# A nanobody interface with a DUF4406 domain-containing protein

Target, a DUF4406 domain-containing protein from Actinomyces: MRLYIAGPITGTDDFQAAFSNAAKDLREAGYDVRNPAAISPDAAMEKRRPRDTSWQMWMRVTTAMLATCDGVALLPGWRASRGAMVEADWAEAIGLPVMEIDDWLEERRYA

Starting nanobody binder, numbered sequentially along its chain: EVQLVESGGGVVQPGGSLRLSCVASRIDISFRTMAWYRQTPGNQRDWLATISGGGYERYADSVKGRFTVSRDNAKNTVYLQMNSLRPEDTALYYCRDLIYGYWGQGTLVTVSS

This is the structural model for those sequences.
Amino acid sequence: MRLYIAGPITGTDDFQAAFSNAAKDLREAGYDVRNPAAISPDAAMEKRRPRDTSWQMWMRVTTAMLATCDGVALLPGWRASRGAMVEADWAEAIGLPVMEIDDWLEERRYA
Amino acid sequence: EVQLVESGGGVVQPGGSLRLSCVASRIDISFRTMAWYRQTPGNQRDWLATISGGGYERYADSVKGRFTVSRDNAKNTVYLQMNSLRPEDTALYYCRDLIYGYWGQGTLVTVSS
């Protein structure tokens, strides 16, 4: 089962550590993980359209990653993140499971 | 106020069946990931089953093959069909909204000979 990690990036100090720690915990629990915070800025810039803002470029790239996933793991503070709210809504609209990271980890304790 | 209301609990003999319902009010759970839990006295709540908005189902090993989670989005309702019940299944059963974190009040299931 492949999980996409959604949470605040813009305006969040040390967001890469939060995403990396979440990815580590989920992988140790046996999930396959896609971490959007690990996408190389250079790789994202290669796909940037001429009129995209930085936010539009990142949303295109991260949405493409999300589309390959089976569910969404939400980091703390996700409700304050415009990008995470869009990603959660998109995943729910196509019927994917969406829950906080601790709930994903809890399910593994009983599975 | 937001409410999740479980029903369908009762007393049943070992090997029997029950169907629990969880009806939501003042919150639309149609596309939400929902779960069932149970609790015995002195213990924390144990996860049993999760259902996504699209109907992806996951089960704890202790209930896999015996319990089935389902939903009726038109009725804003989630169900737990419990078959082949055992005395160890005696507990207070809760539904939960995993996005907003709401809990129901619980419905009691007693399995005894």

All structures and outcomes below were computed predictions, not laboratory measurements.

## The target's Gly95 loop and Trp78 helix

After S52M+Y56T, predicted affinity was far lower than that of the starting design. Binder Ser52 had hydrogen-bonded to the target's Gly95 backbone and rested against its Pro97, while binder Tyr56 only grazed both. Methionine lacks serine's hydroxyl, a possible cause, but the variant could not be placed reliably.

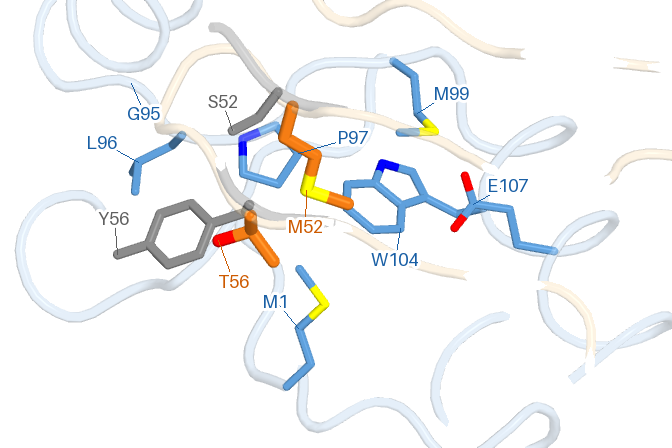
S52M+Y56T overlaid on the earlier pose, with old side chains gray, new ones orange, and target residues, including Gly95 and Pro97, blue. Here and below, any dashes link polar atoms that lie close in one sampled model; the text follows the consensus of the predictions, so the two can differ.

The Y56Q+I99L design was predicted to bind better than the start. Binder Gln56 brushed a wider patch than tyrosine, adding target Met1, Asp70 and Leu96. Binder Leu99 kept the packing against target Trp78 and the backbone hydrogen bond to Arg79, but lost contact with Val98. These modest changes did not clearly explain the gain. Both mutations were carried forward.

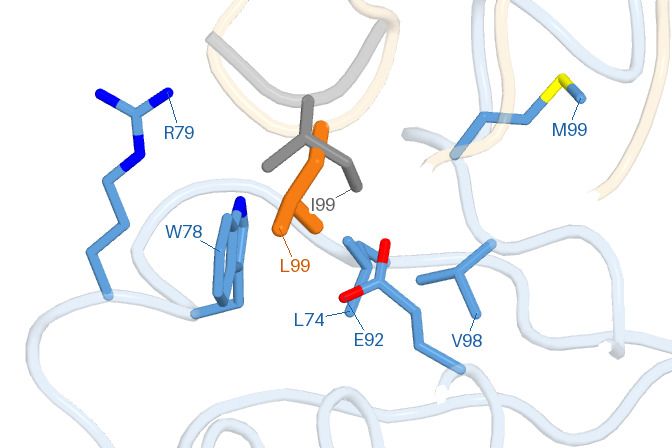
I99L beside target Trp78, Arg79 and Val98.

Relative to the best design so far, S52Y+Y59L greatly lowered predicted affinity. Binder Tyr52 still met target Pro97 but lacked the bond to Gly95, and binder position 59, previously without steady contact, just reached target Ala111. Binder Arg58 left target Trp104 and approached Arg108, a probably unfavorable pairing of positive charges.

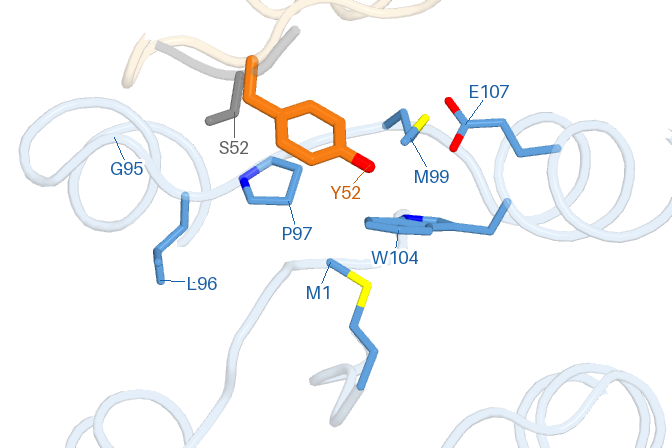
S52Y beside target Gly95, Leu96 and Pro97.

The R58F+Y100R+G101K design lost predicted affinity. Binder Phe58 packed more broadly than arginine but gave up the salt bridge to target Glu107. Binder position 100 traded its contacts with target Arg79 for a salt bridge to Asp89, and binder position 101, formerly unengaged, placed a positive charge beside that arginine. Repulsion may have contributed, although contacts also changed elsewhere.

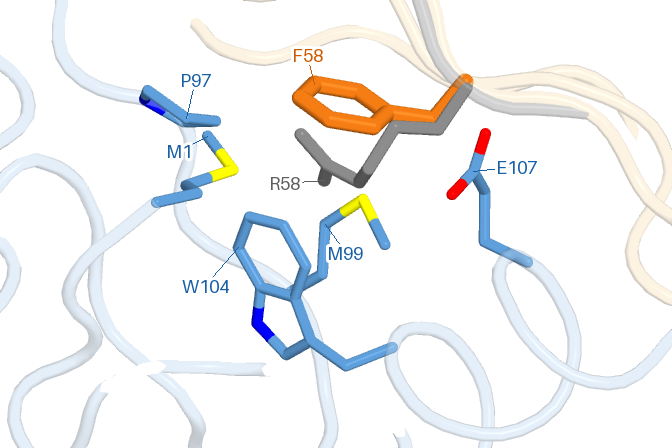
R58F near target Met1, Pro97, Trp104 and Glu107, with the old binder overlaid on the new pose.

## The target surface from Glu92 to Met99

Once F31Y+L98I was made, the modelled interaction was severely weakened, with no dependable pose. Binder Phe31 had packed against target Glu92 and Ala93, and binder Leu98 against target Met99. An added hydroxyl or a shifted branch point may have spoiled a close fit.

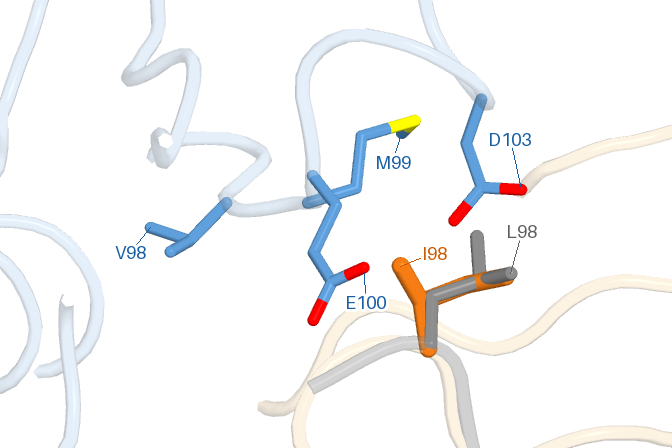
L98I overlaid on the earlier pose near target Met99 and Asp103.

After F31L+T33A+L98I, predicted affinity was far lower and the binder's placement was uncertain. Besides altering the same two packing residues, this design removed the hydroxyl of binder Thr33, a residue that had hydrogen-bonded to the target's Val98 backbone and touched its Pro97.

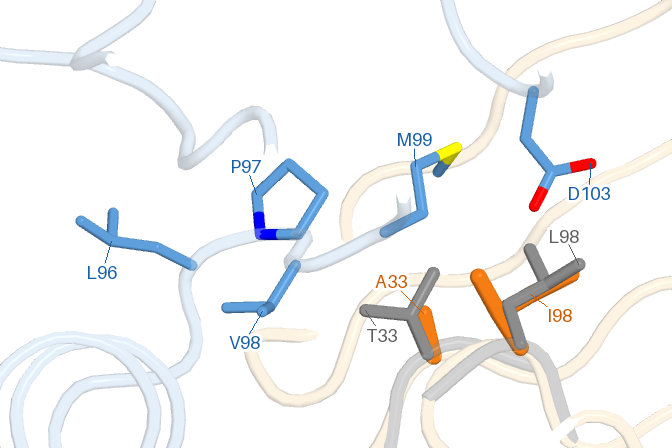
T33A+L98I overlaid on the earlier pose along target Pro97, Val98 and Met99.

The T33W+R96N design was predicted to bind far worse than the best design so far and gave no trustworthy pose. Tryptophan was plausibly too bulky to replace threonine against the target backbone, while neutral asparagine could not reproduce the salt bridge from binder Arg96 to target Asp103.

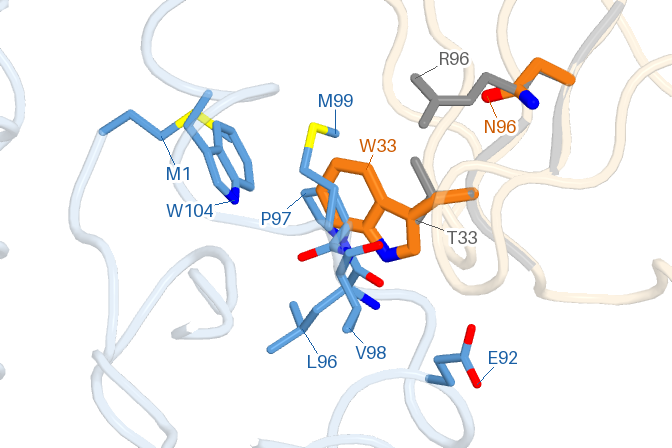
T33W+R96N overlaid on the earlier pose near target Pro97, Val98 and Met99.

Against the same baseline, D28S+Y100R sharply reduced predicted affinity. Binder position 28 made no lasting contact in either form, whereas binder Arg100 abandoned tyrosine's contacts with target Arg79 for a salt bridge to Glu92. The binder shifted, and its Thr33 lost hold of target Pro97 and Val98, suggesting that the new ion pair did not repay the disruption.

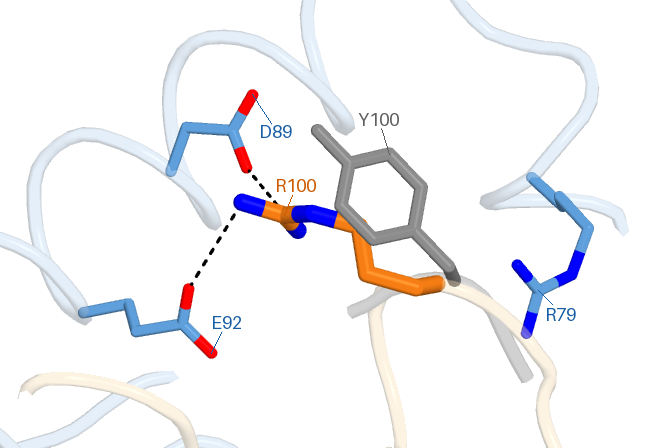
Y100R among target Arg79, Asp89 and Glu92, with the old binder overlaid on the new pose.

## The CDR2 glycines and other loop contacts

The T33W+G54L design lost much of its predicted affinity and could not be positioned with confidence. Binder Gly54 had shared a main-chain hydrogen bond with target Gly95. Both mutations thus added bulk where the binder closely approached the target backbone, and either could have obstructed it.

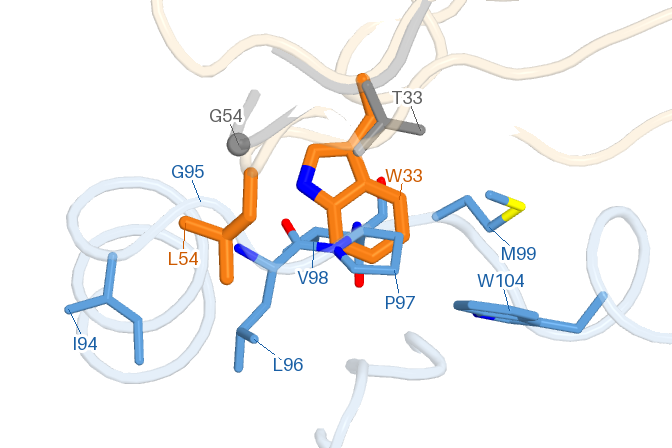
T33W+G54L overlaid on the earlier pose near target Gly95, Pro97 and Val98.

With G53W+L99K in place, the predicted interaction was badly undermined, leaving the geometry unresolved. Binder Gly53 had only skimmed target Gly95, but its small size may have suited the loop. Lysine also introduced a charge where binder Leu99 had offered target Trp78 a nonpolar surface.

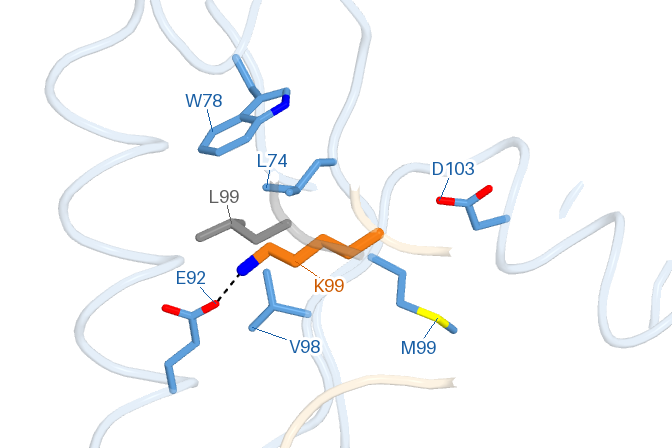
L99K near target Leu74, Trp78 and Glu92.

After G53Y+R58Y+L98F, computed affinity was far lower, and no reliable complex emerged. The binder's Arg58 salt bridge to target Glu107 was no longer possible, and the rings at binder positions 53 and 98 may have crowded target Gly95 and Met99.

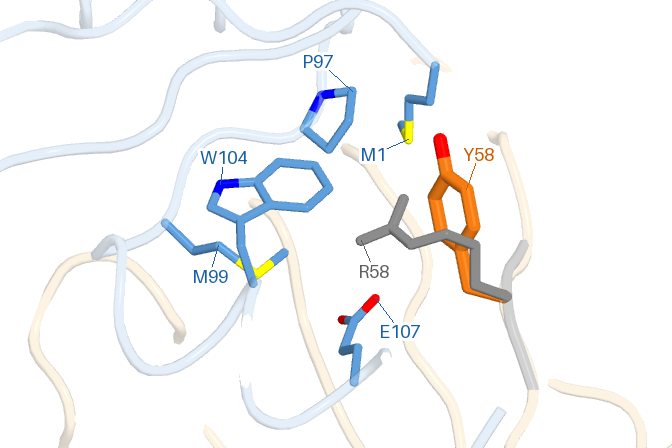
R58Y overlaid on the earlier pose near target Met1, Trp104 and Glu107.

The G54S+Y100F design was predicted to bind far worse than the best design so far. Serine may have disfavored the conformation that let binder Gly54 bond to target Gly95. Phenylalanine could in principle have kept binder Tyr100's packing and backbone bond with target Arg79, but without a credible pose the cause remained open.

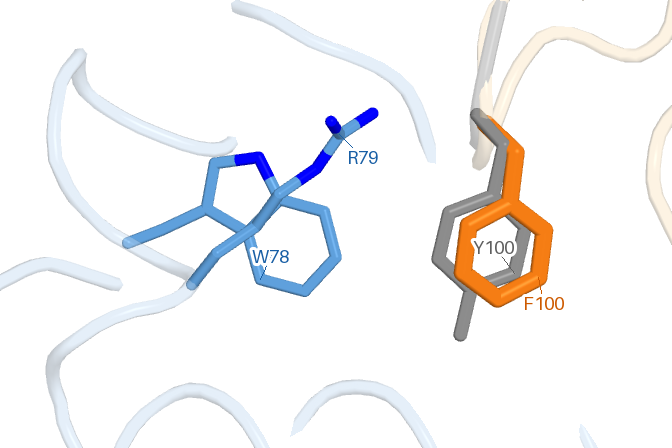
Y100F overlaid on the earlier pose beside target Trp78 and Arg79.

## The target's Val98 strand and Glu107 helix

Compared with the best design so far, R58K+L98I greatly lowered predicted affinity and left the pose undetermined. Binder Arg58 had lain against target Met1 and Trp104 while pairing with Glu107, and binder Leu98 had met target Met99. Preserving charge and hydrophobicity was apparently not enough.

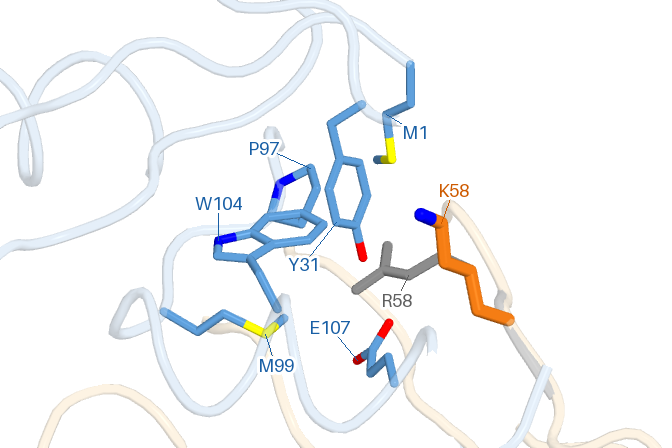
R58K overlaid on the earlier pose near target Met1, Trp104 and Glu107.

The T33Q+S52G+R58A design suffered a large loss of predicted affinity, with no convincing placement. It replaced both hydroxyl-bearing residues that had bonded to the target backbone at Val98 and Gly95, and removed the arginine paired with target Glu107. Their separate costs were unknown.

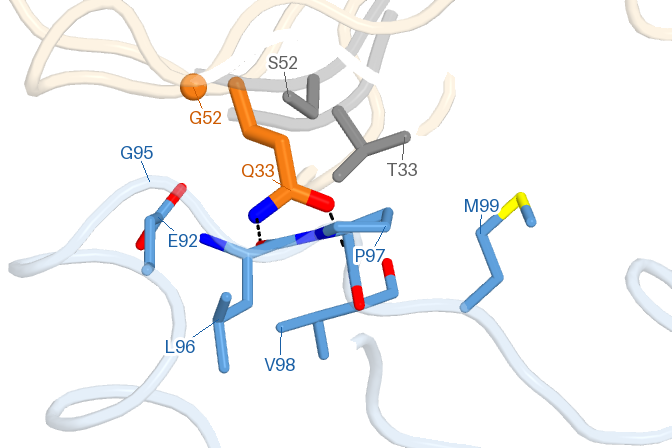
T33Q+S52G beside target Gly95, Pro97 and Val98.

Once T33D+L99V was made, the modelled interaction was greatly weakened and its geometry uncertain. Charged aspartate cannot donate a side-chain hydrogen bond, as threonine may have done to target Val98, and the shorter valine may have reached target Trp78 less well.

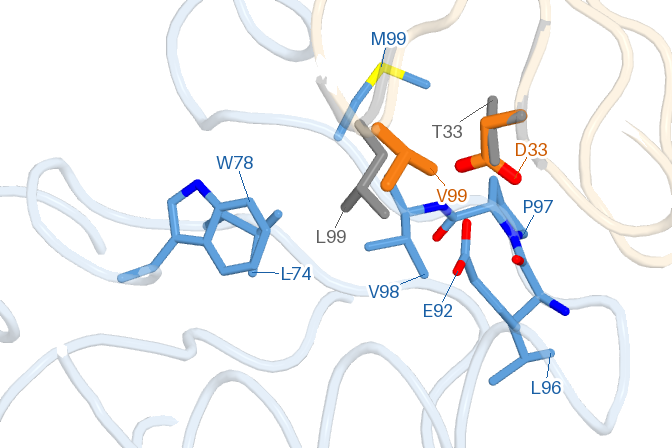
T33D+L99V overlaid on the earlier pose near target Trp78, Pro97 and Val98.

After S52N+R58V, expected affinity was far lower, without a secure pose. Asparagine might not have matched serine's bonding geometry at target Gly95, and valine offered neither arginine's reach toward target Trp104 nor its charge for Glu107.

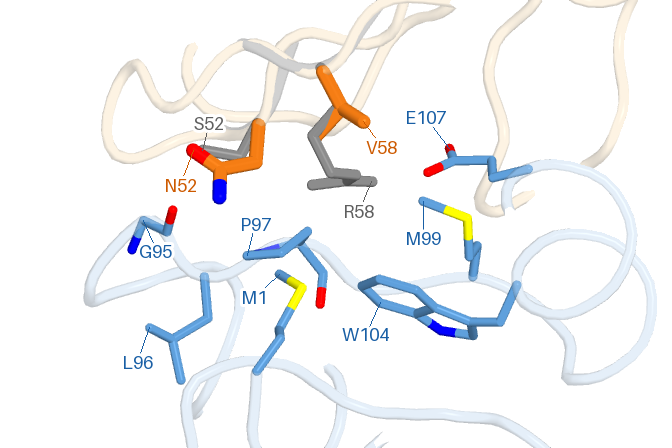
S52N+R58V overlaid on the earlier pose near target Gly95, Trp104 and Glu107.

The R58F+L98K+G101K design was predicted to bind far better than the best design so far. Binder Lys98 retained leucine's packing against target Met99 and added salt bridges to Asp103 and Glu107, while binder Arg96 lost its bridge to target Asp103. Binder Phe58 lay against target Met1 and Pro97, and binder Lys101 gained contact with target Glu100. In the binder framework, Tyr37 and Trp47 acquired hydrogen bonds to target Glu106 and Glu107, respectively.

Lysine, with a hydrocarbon stem and charged tip, plausibly suited a site where methionine bordered acidic residues. R58F+G101K had fared worse alongside Y100R, so adding Lys98, keeping Tyr100, or both could account for the difference. All three mutations were carried forward.

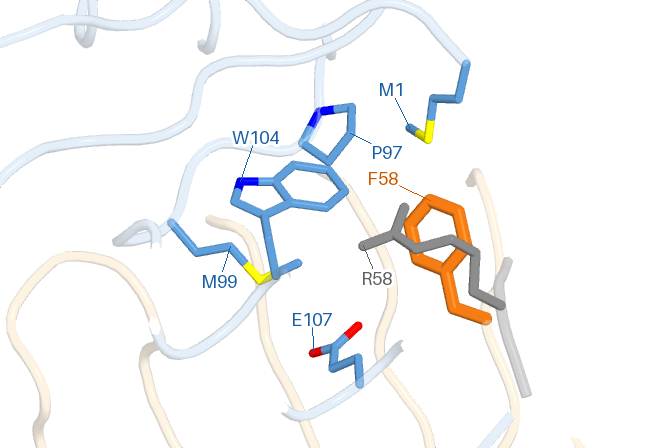
R58F near target Met1, Pro97 and Trp104.

From this new baseline, T33G+K98E+Y100F greatly lowered predicted affinity, and no reliable pose remained. Glutamate reversed the charge facing target Asp103 and Glu107, probably causing repulsion. The binder also lost the threonine bonded to target Val98 and the hydroxyl of the ring resting against target Trp78 and Arg79.

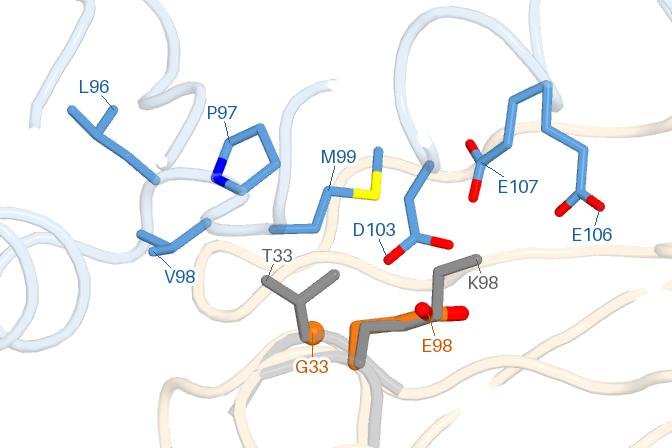
T33G+K98E overlaid on the earlier pose near target Val98, Asp103 and Glu107.

## The interface as a whole

The best design overall carried Y56Q+R58F+L98K+I99L+G101K and was predicted to bind far better than the start, with a confidently modelled interface.

Final sequence: EVQLVESGGGVVQPGGSLRLSCVASRIDISFRTMAWYRQTPGNQRDWLATISGGGQEFYADSVKGRFTVSRDNAKNTVYLQMNSLRPEDTALYYCRDKLYKYWGQGTLVTVSS

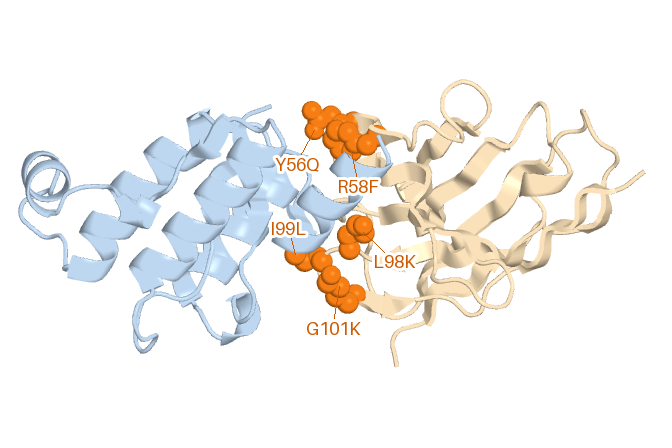
The final complex, with the target pale blue, the binder pale orange, and side chains that differ from the start as orange spheres.

The predictions favored small binder residues along the target backbone: Thr33 bonded to target Val98, and Ser52 and Gly54 to target Gly95. Nonpolar and aromatic side chains surrounded them, with binder Phe31 against target Glu92 and Ala93, binder Phe58 against target Met1 and Pro97, and binder Leu99 and Tyr100 against target Trp78. Positive charge suited particular acidic sites, pairing binder Arg32 with target Glu92 and binder Lys98 with target Asp103 and Glu107. The binder's framework residues Tyr37, Asp46, Trp47, Ala60 and Asp61 held the target's C-terminal end.

The predictions disfavored designs that replaced binder Phe31, Thr33, Ser52, Gly53, Gly54 or Tyr100, or put isoleucine, phenylalanine or glutamate at position 98, although none of these mutations was tested alone. On balance, they favored keeping the hydrogen bonds to the target backbone and adding positive charge only where it could reach an acidic partner without displacing the binder.